Scientist: An aspartate sits on a loop just past a helix in our target, a fungal stress-response A/B barrel domain-containing protein. How does the nanobody meet that site?

The target sequence is MSILHIVMFQFKPSISTTQIHNICTNMLSLSQKCLHPESQQPYVKSYGGGKDTSPEGLQGGLTHAFISEFQSEEDRTYYLQRDPAHLAFVASLDGVVEQVRVMDFESGKF

The starting nanobody, numbered sequentially, is QVQLQESGGGLVQPGGSLRLSCTASESISSISIVGWYRQISGKERELVARIFKFLGAIDYSDSVKGRFTITRDNTKNTVYLQMNSLKRGDTAVYYCNAFRLDDDDSEFIWGQGTQVTVSS

The two are predicted to dock like this:
């Protein structure tokens, strides 16, 4: 049963547009860099990400969003707790991000 | 080379408390993620609790929420795990873990582990 993983960022005002672009590129690269511990194959699917363009004004300060998918809870657990590429990315956010929001869901489950 | 030394493990009765300590050979204020994992006999290592430098976020596994508290003291280069209301299911080897990101390098660092046994 697949799990959709939504991540949204607000970057600190001091962070340049070049730095933001690099961080976003690194976030997208995780779909290739995160390898399953048994198969050594990519296991995180990316549906991309980008800068918010919504005119509704309901972003709460968040400016960029990314969508990923795990095929199982076991894959998500490895990604969150043990995947060195993911953990290195999270470590790189220190001093860069003002806030982050994360939501996970299975499609159609309310 | 960062080295981690755990202490504070031991034998305790159900409902009891223990406090684990992990002292680092270098400043922990620069460490990106520091925390505790455990290995229950016959199972893989699992997260117990960790502190992220990023936003000061703290992550607890569901099995320990409300019972365990992770803290750090940067002046002593030490991370603590206060374990209250211990259950037999908490019996495990507890490992201190650090993840460090310096410029182009990243590394996982593990302590040698400390045994916690909850037994009547």

Colleague: Its K53 forms a salt bridge with that aspartate, target D94. Nearby nanobody side chains cover the target's helical face from P84 to L93, while R50 hydrogen-bonds to the backbone of target L80. All structures and outcomes here are computed, not measured.

Scientist: The first round makes the replacement F108->D in CDR3. Does it hold the target more tightly?

Colleague: Seemingly yes, by the predictions. The phenylalanine rests on target P84 and L87, whereas the aspartate finds no stable partner, so the contacts don't explain the gain. This becomes the parent sequence, the best so far, against which the next edit is judged.

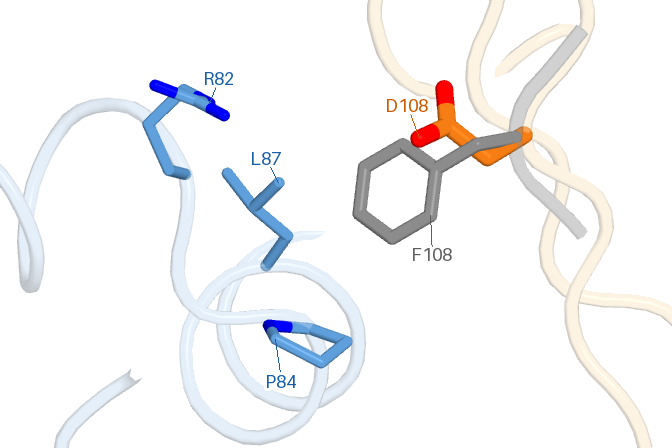
F108->D near target R82, P84 and L87, with the old side chain gray, the new one orange and target residues blue. Dashes in these pictures mark polar contacts in a single prediction; the discussion ignores those that don't recur across predictions.

Scientist: Is F54->N, in CDR2, an upgrade?

Colleague: No, a predicted downgrade. The ring lies against target L93, V97 and V100. Asparagine touches L93 and D94 but loses the valines, although nanobody L101 picks up target A88. A polar amide may suit this greasy patch poorly. F54 stays.

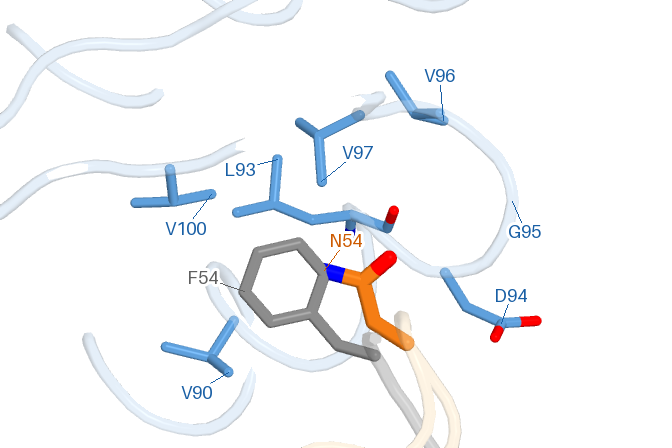
F54->N beside target L93, D94, V97 and V100.

Scientist: Is binding preserved, improved or reduced following I33->F in CDR1?

Colleague: Sharply reduced in the prediction. Isoleucine only grazes target L87, yet with phenylalanine no reliable complex emerges. Perhaps there is no room for a ring.

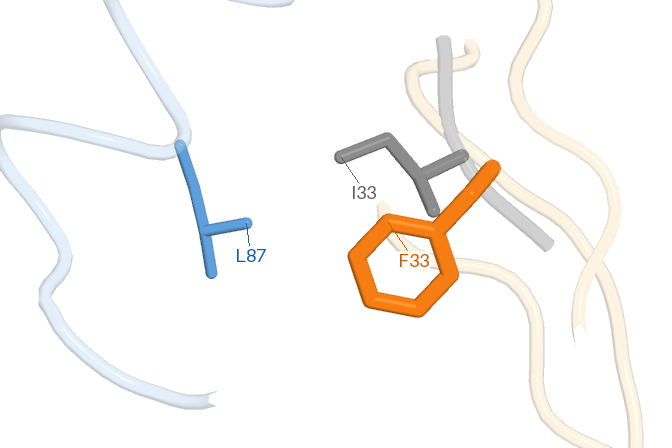
I33->F next to target L87.

Scientist: Does D102->S in CDR3 tighten the hold?

Colleague: Seemingly not; its predicted grip stays similar. Neither side chain keeps in touch with the target, so this charge probably matters little. Nanobody L101 again reaches target A88, to no evident benefit, and the parent sequence stands.

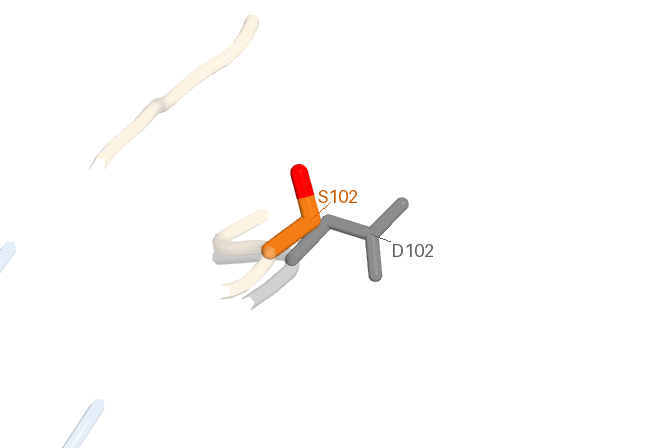
D102->S, with no target residue close enough to draw.

Scientist: Is S32->F in CDR1 an upgrade?

Colleague: No, a large modelled downgrade. Serine sits against target A91, and the phenylalanine variant cannot be placed with confidence. Such a close approach to the helix probably calls for something small.

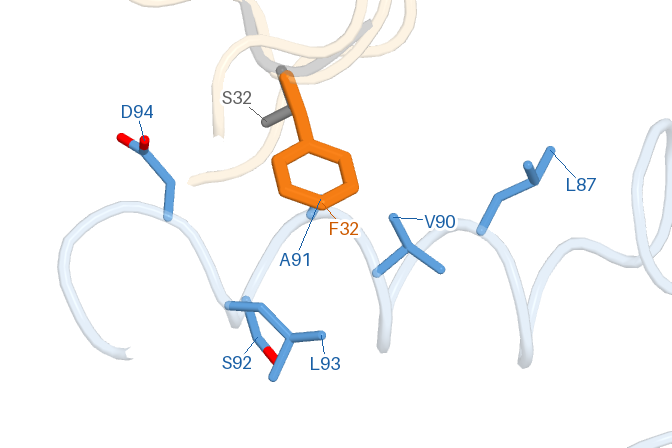
S32->F, overlaid on the earlier design's pose, near target V90, A91 and S92.

Scientist: What does F99->L in CDR3 do to binding?

Colleague: It greatly reduces predicted binding. The ring spans target L87, A88 and A91, while leucine leaves the binding position uncertain. Being hydrophobic is apparently not enough here.

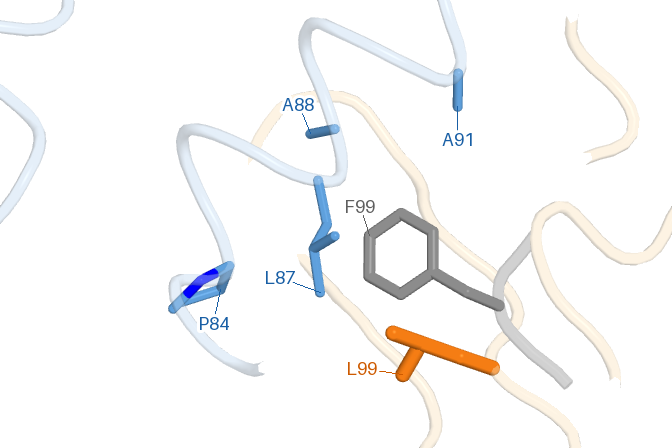
F99->L facing target L87, A88 and A91.

Scientist: And does F99->Y hold on more tightly?

Colleague: Seemingly not; its computed grip loosens drastically, with no dependable pose. Tyrosine keeps the ring, but its hydroxyl may be crowded or lack a partner on that nonpolar surface. The parent sequence retains F99.

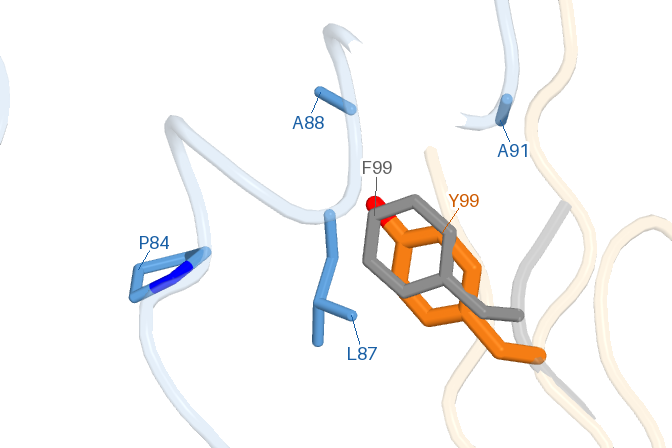
F99->Y facing target L87, A88 and A91.

Scientist: Is F54->V an upgrade?

Colleague: Yes, a large predicted upgrade, and it joins the parent sequence. Valine keeps target L93, gives up V97 and V100, and touches D94. Asparagine has the same partners, so I infer that the difference lies in being both compact and nonpolar.

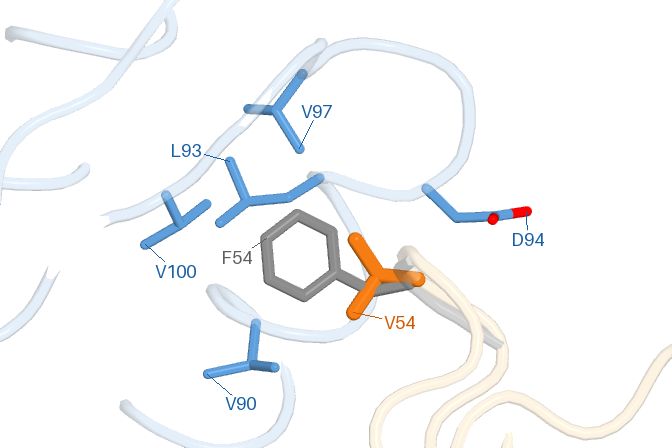
F54->V beside target L93, D94, V97 and V100.

Scientist: This round combines V54->I with L101->Y and S106->T in CDR3. Is binding preserved, improved or reduced?

Colleague: Reduced, by the prediction. I54 keeps target L93 and trades D94 for V97. Y101 adds A88 to leucine's partners, A91 and S92. T106 just brushes A88, where serine had no lasting contact. This round cannot single out a cause, and none of them is kept.

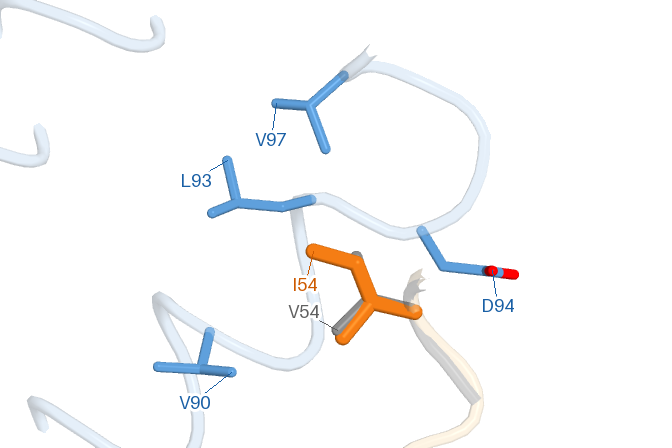
V54->I near target L93, D94 and V97.

Scientist: Does L101->Y alone hold on more tightly?

Colleague: Seemingly not; the modelled grip stays similar, although tyrosine again covers target A88, A91 and S92. That suggests the previous loss involves V54->I, S106->T or the combination. L101 stays.

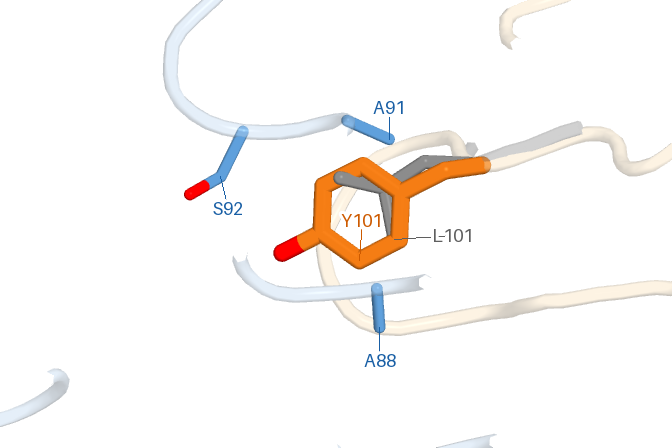
L101->Y over target A88, A91 and S92.

Scientist: Are I33->T, L55->S in CDR2 and L101->I an upgrade together?

Colleague: No, a steep predicted downgrade, without a trustworthy pose. In the parent sequence, I33 meets target L87, L55 lies on V97, Q99 and V100, and L101 covers A91 and S92. Turning hydrophobic side chains polar could be costly, but the effects can't be separated.

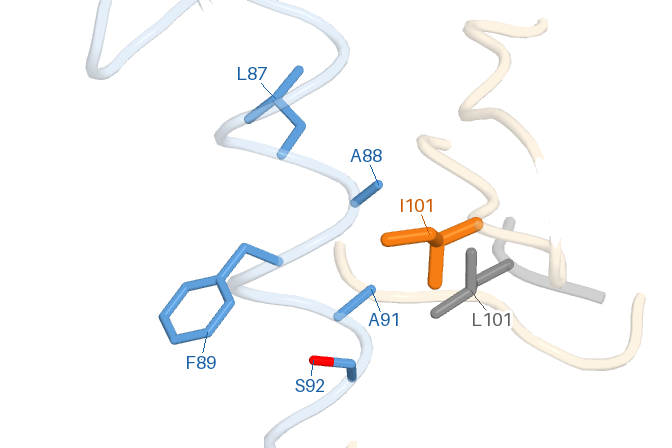
L101->I, overlaid on the earlier design's pose, near target A88, A91 and S92.

Scientist: How does binding fare with S32->R, plus F52->V and K53->R in CDR2?

Colleague: It is predicted to fall heavily, and no convincing complex forms. The original residues meet target A91, V90 and D94, respectively. Arginine could preserve the salt bridge at 53, but it might crowd position 32, and valine might fall short of V90. Any of these could be responsible.

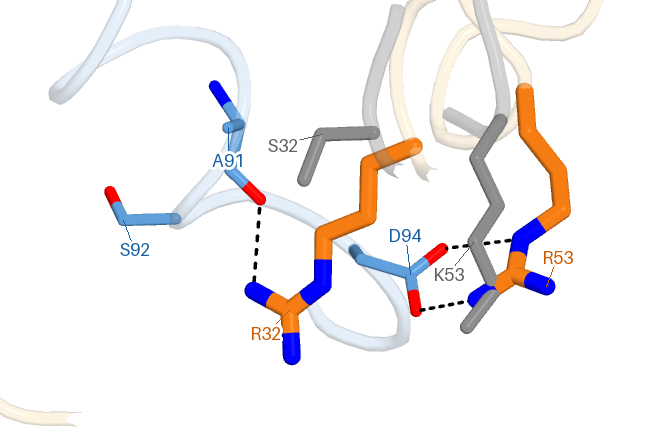
S32->R and K53->R near target A91, S92 and D94.

Scientist: Does R50->W in CDR2 give a tighter hold?

Colleague: Seemingly not; the predicted grip is far looser, and the placement is unreliable. Arginine reaches the backbone of target L80 with a flexible hydrogen-bond donor, which a rigid indole probably cannot imitate.

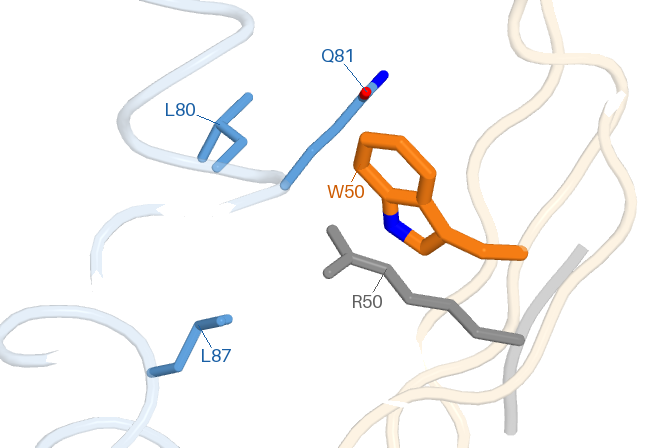
R50->W near target L80, Q81 and L87.

Scientist: Is the CDR3 combination F99->I, S106->I and E107->D an upgrade?

Colleague: Yes, a computed upgrade, and the new parent sequence. Where F99 touches target L87 and A88, I99 touches only L87. Position 106 goes from no steady contact to covering P84, L87 and A88, while 107 stays unengaged. Elsewhere, nanobody R50 settles against target Q81, and target R82 gains a salt bridge from D108 and packing from W110. I106 may make up for the lost ring, but no replacement is isolated.

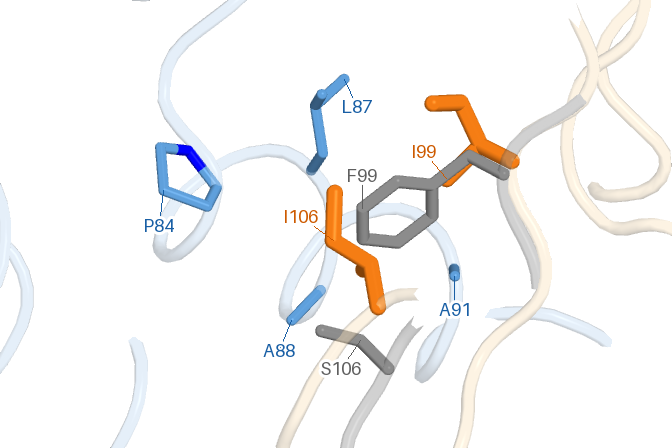
F99->I and S106->I against target P84, L87, A88 and A91.

Scientist: Is binding preserved, improved or reduced following R50->F?

Colleague: Greatly reduced, as modelled, with no credible pose. Arginine bonds to the target's L80 backbone and leans on Q81. A phenyl ring cannot donate that hydrogen bond, which may explain the loss.

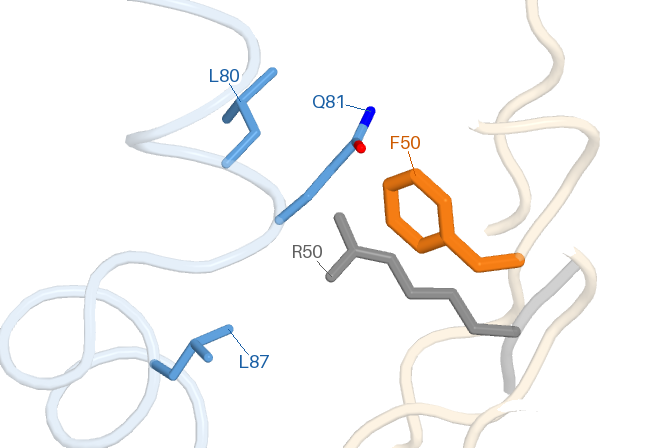
R50->F near target L80, Q81 and L87.

Scientist: Do R50->K, V54->L and I106->V together hold on more tightly?

Colleague: Seemingly not; the predicted grip weakens severely, and the pose becomes uncertain. Each replacement is conservative, but R50 meets target L80 and Q81, V54 meets L93 and D94, and I106 meets P84, L87 and A88. Exact length and shape may matter, though I can't say at which position.

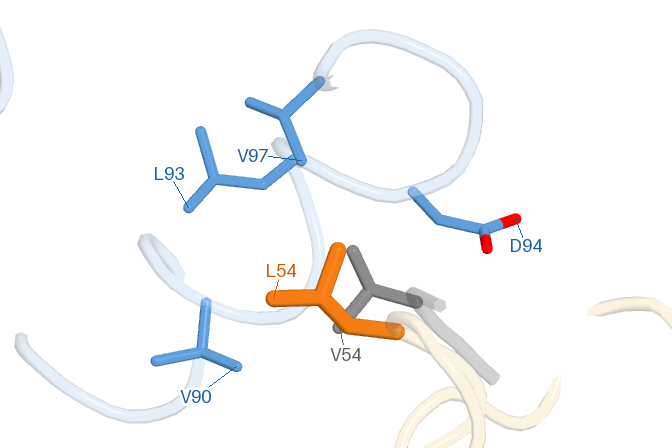
V54->L near target L93, D94 and V97.

Scientist: Which design comes out best overall?

Colleague: The one carrying F54->V, F99->I, S106->I, E107->D and F108->D. It has a confidently modelled interface and is predicted to bind far better than the start.

Its sequence is QVQLQESGGGLVQPGGSLRLSCTASESISSISIVGWYRQISGKERELVARIFKVLGAIDYSDSVKGRFTITRDNTKNTVYLQMNSLKRGDTAVYYCNAIRLDDDDIDDIWGQGTQVTVSS

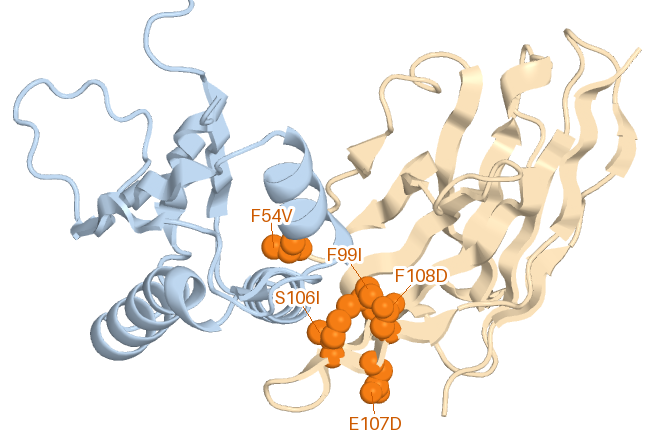
The final complex, with the target pale blue, the nanobody pale orange and side chains that differ from the start as orange spheres.

Scientist: So what does this target want from a binder?

Colleague: The predictions favor nonpolar cover for its helix: nanobody I99 and I106 around target L87, F52 on V90, and leucine or tyrosine at 101 over A91 and S92, with a small S32 alongside. Toward the loop and strand, they favor compact V54 against target L93, with L55 on V97, Q99 and V100. The best model also has polar anchors: R50 to the target's L80 backbone, K53 to D94 and D108 to R82. The predictions argue against phenylalanine at 32 or 33, aromatics at 50, asparagine at 54, and leucine or tyrosine as a lone replacement for F99. Extra contact does not by itself improve predicted binding here; fit appears to matter more.